# Reshaping an antibody against a Pseudomonas peptidase

The target is a peptidase from Pseudomonas: MPLTRPNQQLRRDLKEAAALLKWSGVDLIQAAVRLSEAGQEAEAGELLKIAASYQDAEDKLAGYAEEVKAGRIVRGEG

The starting antibody Fv, numbered sequentially along each chain: VH: QITLKESGPTLVKPTQTLTLTCTFSGFSLSTSRVGISWIRQPPGKALEWLALIPGYHAIYNNPSLKSRLTVTKDTSKNQVVLTMTNMDPVDTATYYCARPTYPLLFLYWGQGTLVTVSS VL: DIQMTQSPSSLSTSVGDRVTITCRASQGISDDLAWYQQKPGKAPKLLIYEASDLESGVASRFSGSGSGTDFTFTISSLQPEDVATYFCQQYASYETTFGQGTKLEIK

Here is the predicted structure of the unmutated complex.
Amino acid sequence: MPLTRPNQQLRRDLKEAAALLKWSGVDLIQAAVRLSEAGQEAEAGELLKIAASYQDAEDKLAGYAEEVKAGRIVRGEG
Amino acid sequence: QITLKESGPTLVKPTQTLTLTCTFSGFSLSTSRVGISWIRQPPGKALEWLALIPGYHAIYNNPSLKSRLTVTKDTSKNQVVLTMTNMDPVDTATYYCARPTYPLLFLYWGQGTLVTVSS
Amino acid sequence: DIQMTQSPSSLSTSVGDRVTITCRASQGISDDLAWYQQKPGKAPKLLIYEASDLESGVASRFSGSGSGTDFTFTISSLQPEDVATYFCQQYASYETTFGQGTKLEIK
């Protein structure tokens, strides 16, 4: 069945948040490379840990967006 | 209301540097979620993405043009500036600035400005 | 980068006809595909995102389908105001790319 407007918007919001996490993770990795090149390995390692946690969050949000598409997650009337 | 407008020269000679300004309203670049993109379209040809300028400071340029592109932003003036060096007739195109609702999904566009590169 | 191959390059058909345009990605892009309409002298207008989701305010005669590499855009009953060029776009990667477009005309 086609998605209702609230569920279309919910899916879009989830996908948008997942994309922001993905791209922020890329930025953190690039910053970690700059820190490592400057000899700041401990700080670089902390950024890499944060970037890895963003991948987990991205996967979760993308999964919820798929469940909205499938009708397993639904937004009620607001 | 979200609006964007491109401004700058419409005629540029080969080898010169092009500078275009996107002036926008209805949103702010001060947050990490909101961005602007530069996109061009040569006459009769496909759109070509040039750069993404998100609200945070990392800028993503099209790799095929990376050495020729510089993008800067002025959040206090609601402006983003594209500079493209060593212009060539193949760079003749309509240049757009656009705001995505999802990174690289372009819902809001400026009217575009045609830049012609010729002797 | 991911190349988008669009077919046909042009199409001439009658008002009321069903229109089908295809787009193929050079590698899998899941459903990260959009369709745009562009009229002469105007910026593109987003019609469809996520391969099949209709943007707000877009007429229901427009639809999209597909996943992975093969995608289809359909106008169920062509109207005179639908004369335009139509483009697909993949946004699965940072280097987003567009199809060459299909010019749609009325006989």
């Amino acid at each position: 069945m086609p998605l209702t407007r609230p569920n279309q918007q919910l899916r879009r919001d989830l996908k948008e948040a997942a994309a922001l996490l993905k791209w922020s993770g890329v930025d953190l990795i690039q910053a970690a490379v700059r820190l490592s090149e400057a000899g700041q390995e401990a700080e670089a390692g902390e950024l890499l840990k944060i970037a890895a946690s963003y991948q987990d969050a991205e996967d979760k949000l993308a999964g919820y967006a798929e469940e909205v598409k499938a009708g397993r997650i639904v937004r009620g009337e607001g | 209301q979200i609006t964007l407008k491109e401004s700058g020269p419409t005629l540029v000679k080969p080898t010169q540097t092009l500078t275009l300004t996107c002036t926008f309203s209805g949103f702010s670049l001060s947050t990490s979620r909101v961005g602007i993109s530069w996109i061009r379209q040569p006459p009769g040809k496909a759109l070509e993405w040039l750069a993404l300028i998100p609200g945070y400071h990392a800028i993503y340029n099209n790799p095929s043009l990376k050495s020729r592109l510089t993008v800067t932003k002025d959040t206090s003036k609601n402006q983003v500036v594209l500079t493209m060096t060593n212009m060539d007739p193949v760079d003749t195109a309509t240049y757009y600035c656009a705001r995505p609702t999802y990174p690289l999904l372009f819902l809001y566009w400026g009217q575009g400005t045609l830049v012609t590169v010729s002797s | 980068d991911i190349q988008m191959t669009q077919s046909p390059s042009s199409l001439s058909t009658s008002v009321g006809d069903r229109v089908t345009i295809t787009c193929r990605a050079s590698q899998g892009i899941s459903d990260d595909l959009a369709w745009y309409q562009q009229k002469p002298g105007k910026a593109p207008k987003l019609l469809i995102y996520e391969a099949s989701d209709l943007e707000s305010g877009v007429a229901s005669r427009f639809s999209g389908s597909g996943s992975g590499t093969d995608f289809t855009f359909t106008i169920s009953s062509l109207q005179p105001e639908d004369v335009a060029t139509y483009f697909c776009q993949q946004y699965a990667s940072y280097e987003t790319t567009f199809g060459q477009g299909t010019k749609l005309e009325i006989k």

Every structure and binding effect described here is computed, and none is measured.

## Around target R12, E16 and W23

Q: If the starting design acquires heavy T101->N, heavy L104->F and light E55->D, which way does predicted binding move?

A: Downward, most likely, so the starting design remains the incumbent. There, heavy L104 rests against target W23, light E55 forms a salt bridge with target R12, and heavy T101 has no stable partner. The variant cannot be placed reliably on the target, so its contacts and each substitution's share of the loss are unknown.

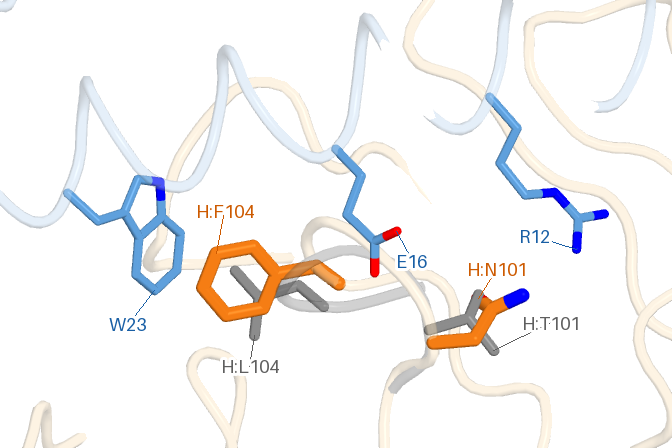
Heavy L104->F and T101->N, overlaid on the earlier pose, with old side chains gray, new ones orange, and target R12, E16 and W23 blue. Each close-up shows one of several predicted models, with close polar atoms joined by dashes; the text follows the consensus of the predictions, so the two can differ.

Q: Where does the light Y49->L variant stand relative to the incumbent?

A: Level in predicted binding, so it is not kept. This framework tyrosine both touches and hydrogen-bonds to target R12. Leucine preserves only the packing, suggesting the bond contributes little.

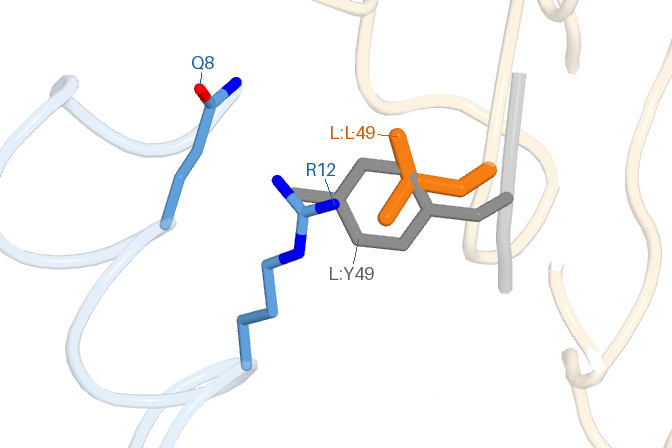
Light Y49->L beside target Q8 and R12.

Q: In which direction does heavy S32->G shift predicted affinity?

A: Neither, and the incumbent stays. This CDR-H1 position makes no lasting target contact as serine or glycine. Elsewhere, heavy Y102 gains contact with target W23, while heavy R33 loses its salt bridge to target E16 and heavy P103 leaves target A19. These shifts may cancel.

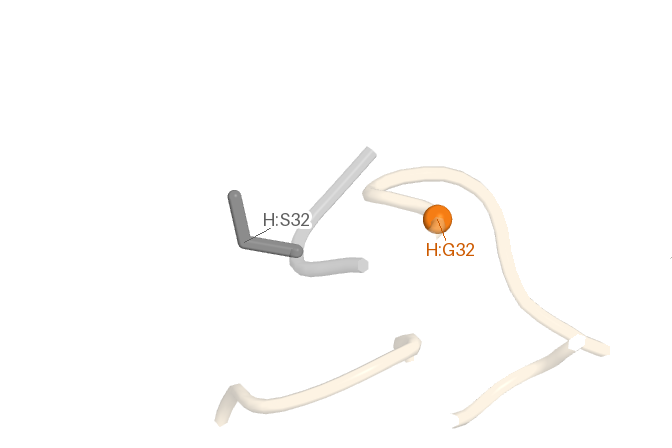
Heavy S32->G, with the old binder overlaid on the new pose.

Q: True or false: the heavy L52->Y variant is predicted to bind better than the incumbent.

A: False, they tie, and leucine stays. Both side chains lie against target W23 from CDR-H2. The larger ring brings no evident advantage, and the links from heavy R33 to target E16 and light Y49's hydrogen bond to target R12 disappear.

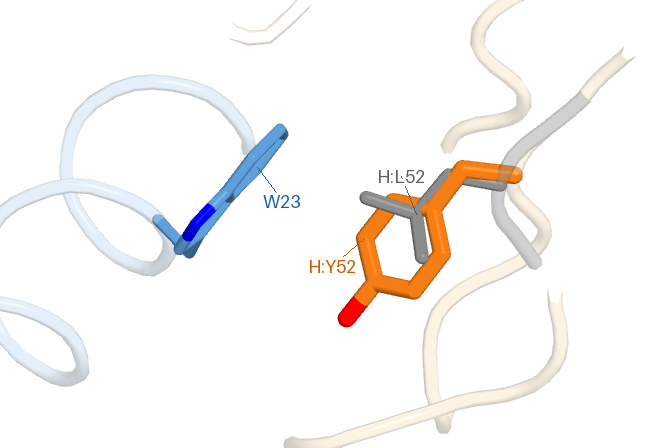
Heavy L52->Y beside target W23, with the old binder overlaid on the new pose.

## The polar stretch from target Q8 to E16

Q: What's the predicted binding outcome of light D32->S?

A: No meaningful shift, and aspartate stays. Serine gives up a CDR-L1 salt bridge to target K15. Light D31 and E50 also pair with that lysine, which may make a third acid dispensable.

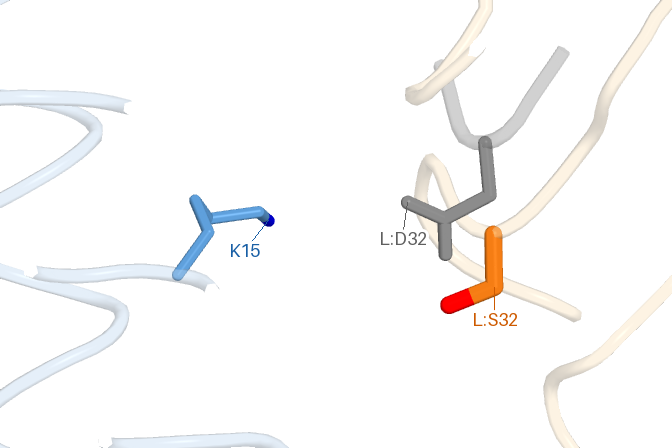
Light D32->S beside target K15.

Q: What does light D53->E do to the modelled strength of the complex?

A: Nothing notable, so it is set aside. The CDR-L2 aspartate only grazes target Q8, whereas the longer glutamate hydrogen-bonds to it. That gain may be offset as heavy R33 loses its bridge to target E16 and light Y49 its bond to target R12.

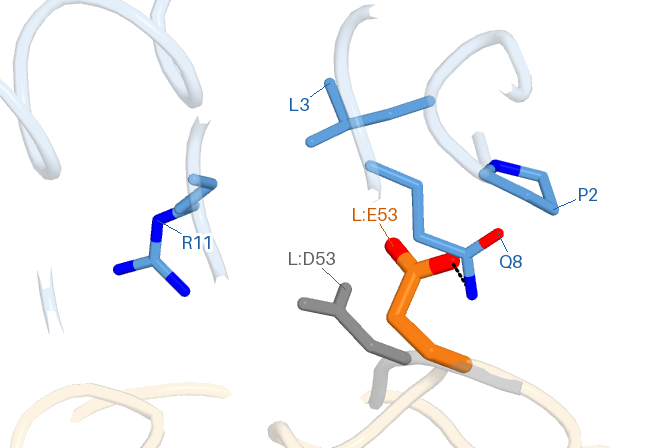
Light D53->E among target P2, L3, Q8 and R11.

Q: Suppose the incumbent acquires heavy R33->Y: where does predicted binding go?

A: Probably nowhere, and arginine stays. Tyrosine retains the packing against target L20 but cannot form the salt bridge to target E16. Light Y49's hydrogen bond to target R12 also goes. Neither polar link appears essential.

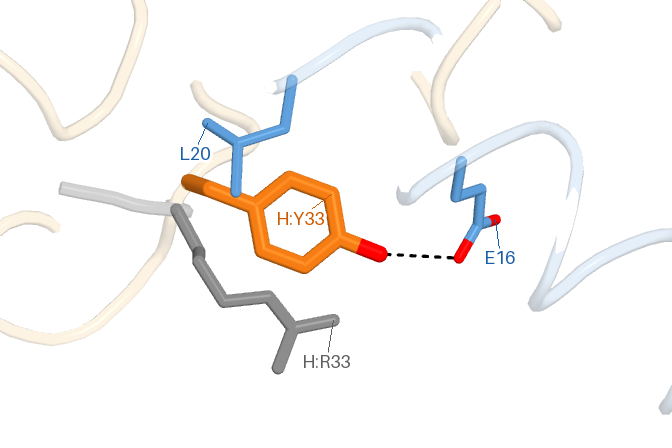
Heavy R33->Y beside target E16 and L20.

## Along the helix from target R12 to R34

Q: Where does a variant with heavy Y56->K, H57->Y and L107->E stand against the incumbent?

A: Ahead in predicted binding, and all three substitutions carry forward. None of the old residues holds a steady target contact. Now heavy K56 and Y57 in CDR-H2 make backbone hydrogen bonds with target D27, and the tyrosine lies along target D27, Q30, A31 and R34. In CDR-H3, heavy E107 pairs its negative charge with target R12.

The surroundings adjust too. Heavy P54 meets target W23 as heavy L104 leaves it, and light D53 and Y94 engage target Q8 and K22, respectively. Light D31 loses its bridge to target K15, and light Y49 its bond to target R12. Broader packing and charge pairing plausibly help, but no substitution can be credited alone.

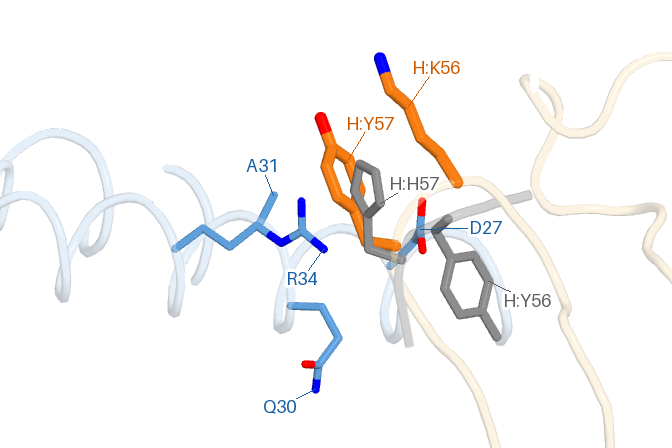
Heavy H57->Y and Y56->K near target D27, Q30, A31 and R34, with the old binder overlaid on the new pose.

Q: Which way is heavy R33->L expected to shift affinity?

A: Downward, so arginine stays. Both residues touch target L20, so the contacts do not explain the drop. Tyrosine is tolerated here in the starting design, which hints that size or a polar tip matters more than charge.

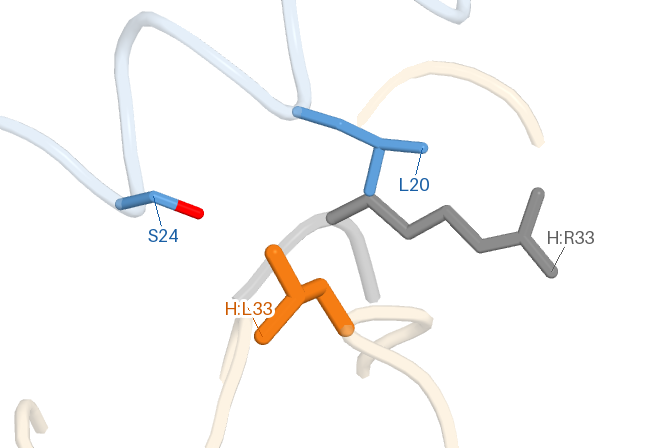
Heavy R33->L beside target L20 and S24.

Q: True or false: a variant with heavy K56->G, Y57->G and E107->L beats the incumbent in predicted binding.

A: False, it underperforms and is dropped. The incumbent's residues grip the target around D27 and bridge to target R12, while the variant yields no trustworthy binding geometry. Glycines remove side-chain packing and may loosen CDR-H2, and leucine cannot pair with arginine, but these effects cannot be separated.

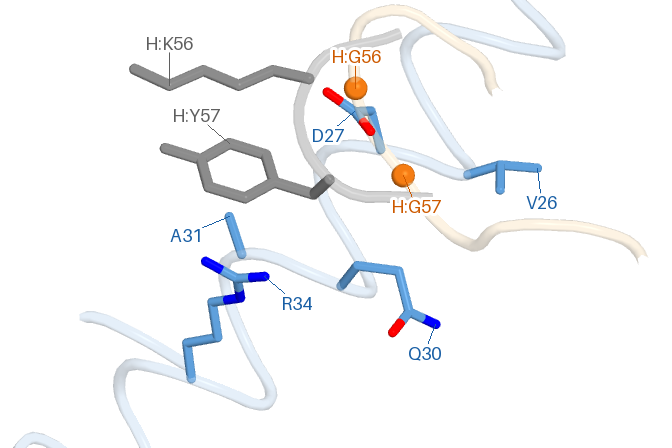
Heavy Y57->G and K56->G, overlaid on the earlier pose near target V26, D27, Q30, A31 and R34.

## Around target K15 and E16

Q: What's the computed binding outcome of heavy P103->T?

A: A large improvement, making this variant the incumbent. Proline sits against target A19 and W23. Threonine instead nestles against target K15 and E16, hydrogen-bonding to the glutamate through both side chain and backbone. Heavy T101 and Y102 also gain bonds to target E16, and heavy Y102 moves its packing from target K15 to A19.

Threonine offers a hydroxyl and a backbone NH that proline lacks, which plausibly lets CDR-H3 reorganize around the acid. Farther away, light D31 no longer sits near the like-charged target E66, and light Y94 loses its bond to target K22.

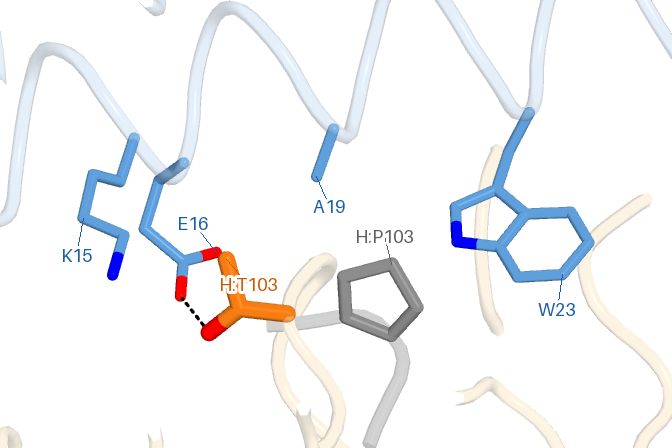
Heavy P103->T among target K15, E16, A19 and W23.

Q: What does light D31->W do to the predicted strength of the complex?

A: Nothing notable, and aspartate stays. Salt bridges to target R11 and K69 give way to tryptophan leaning on that lysine. The new packing may compensate for the lost charge pairs.

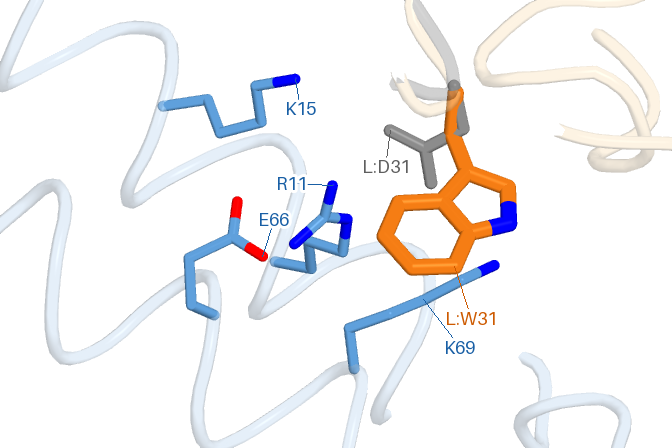
Light D31->W among target R11, K15, E66 and K69.

## Target W23 and its flanks

Q: If the incumbent acquires heavy G35->L, which way does predicted binding move?

A: Upward, most likely, and the substitution carries forward. This CDR-H1 glycine has no steady contact, whereas leucine reaches target W23. The nonpolar side chain probably fills unused space beside the indole ring.

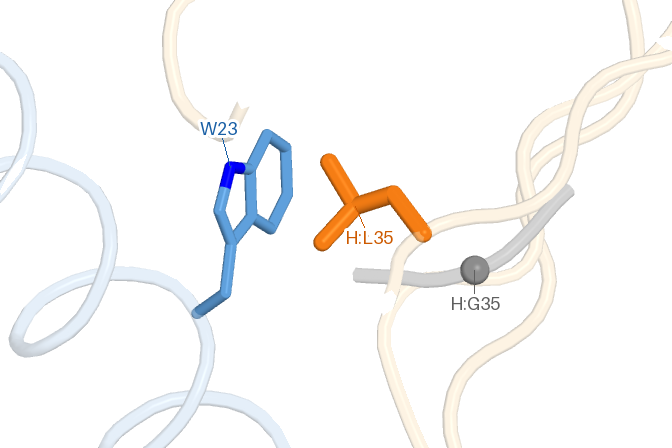
Heavy G35->L beside target W23.

Q: Where does a variant with heavy T101->Y, light D53->Q and light Y94->M stand relative to the incumbent?

A: Behind in predicted binding, so none is kept. Light Q53 preserves the bond and packing with target Q8, and light M94 still touches target W23. Heavy Y101 presses against target R12 and E16 but loses threonine's hydrogen bond to the latter. Heavy E107's bridge to target R12 also vanishes, as does packing by heavy T103 on target E16 and light E50 on target K15. The bulky ring may crowd this polar network, though its effect is not isolated.

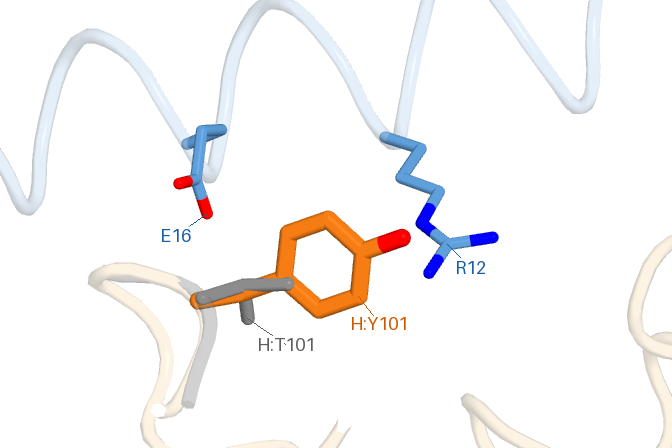
Heavy T101->Y beside target R12 and E16.

Q: In which direction do heavy G55->R, heavy L105->P and light D32->S together shift predicted affinity?

A: Downward, and the incumbent stays. Heavy R55 rests against target D27, which glycine only brushes. Heavy P105 loses leucine's faint contact with target R12, and light S32 gives up the bridge to target K15. Meanwhile, heavy L104 regains target W23, light D31 bridges to target K15, and light D53 loses its bond to target Q8. Light D32->S alone is neutral in the starting design, so backbone strain from removing glycine or adding proline is a plausible but unproven cause.

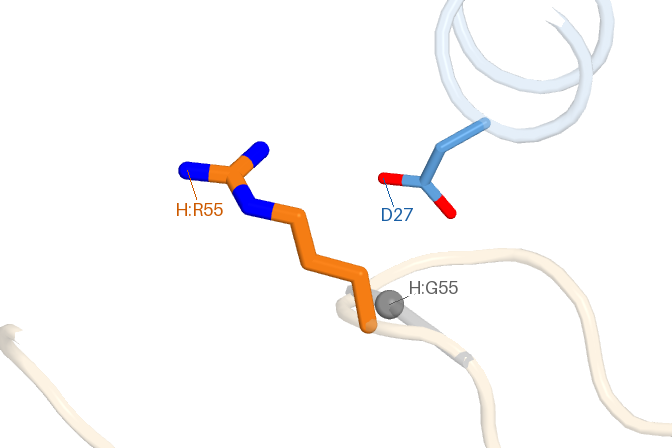
Heavy G55->R beside target D27.

## The whole interface

The best design carries heavy G35->L, Y56->K, H57->Y, P103->T and L107->E with an unchanged light chain, and is predicted to bind far better than the start.

Its sequence: VH: QITLKESGPTLVKPTQTLTLTCTFSGFSLSTSRVLISWIRQPPGKALEWLALIPGKYAIYNNPSLKSRLTVTKDTSKNQVVLTMTNMDPVDTATYYCARPTYTLLFEYWGQGTLVTVSS VL: DIQMTQSPSSLSTSVGDRVTITCRASQGISDDLAWYQQKPGKAPKLLIYEASDLESGVASRFSGSGSGTDFTFTISSLQPEDVATYFCQQYASYETTFGQGTKLEIK

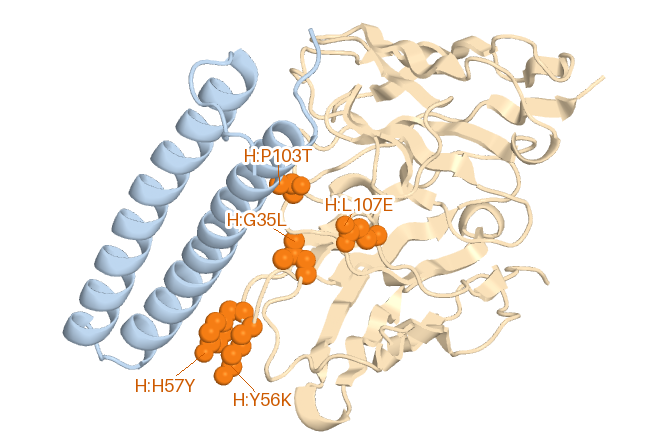
The final complex, with the target pale blue, the binder pale orange, and side chains that differ from the start as orange spheres.

The predictions favor small hydrogen-bonding side chains facing target E16, as in heavy T101 and especially heavy T103. Around target W23 they favor nonpolar and aromatic packing, with heavy L35 joining heavy L52, P54, Y60 and Y102 and light Y94. They also favor a combination introduced together: heavy K56 and an aromatic heavy Y57 bonded to target D27, plus an acid at heavy 107 opposite target R12. Light D31, D32, E50 and E55 complement the target's basic R11, R12, K15 and K69, although either of the first two acids can be replaced alone with little predicted cost.

The predictions disfavor leucine at heavy 33. More tentatively, because the evidence comes from combined substitutions, they argue against bulk at heavy 101, glycines at heavy 56 and 57, losing the acid at heavy 107, and restricting the backbone at heavy 55 or 105.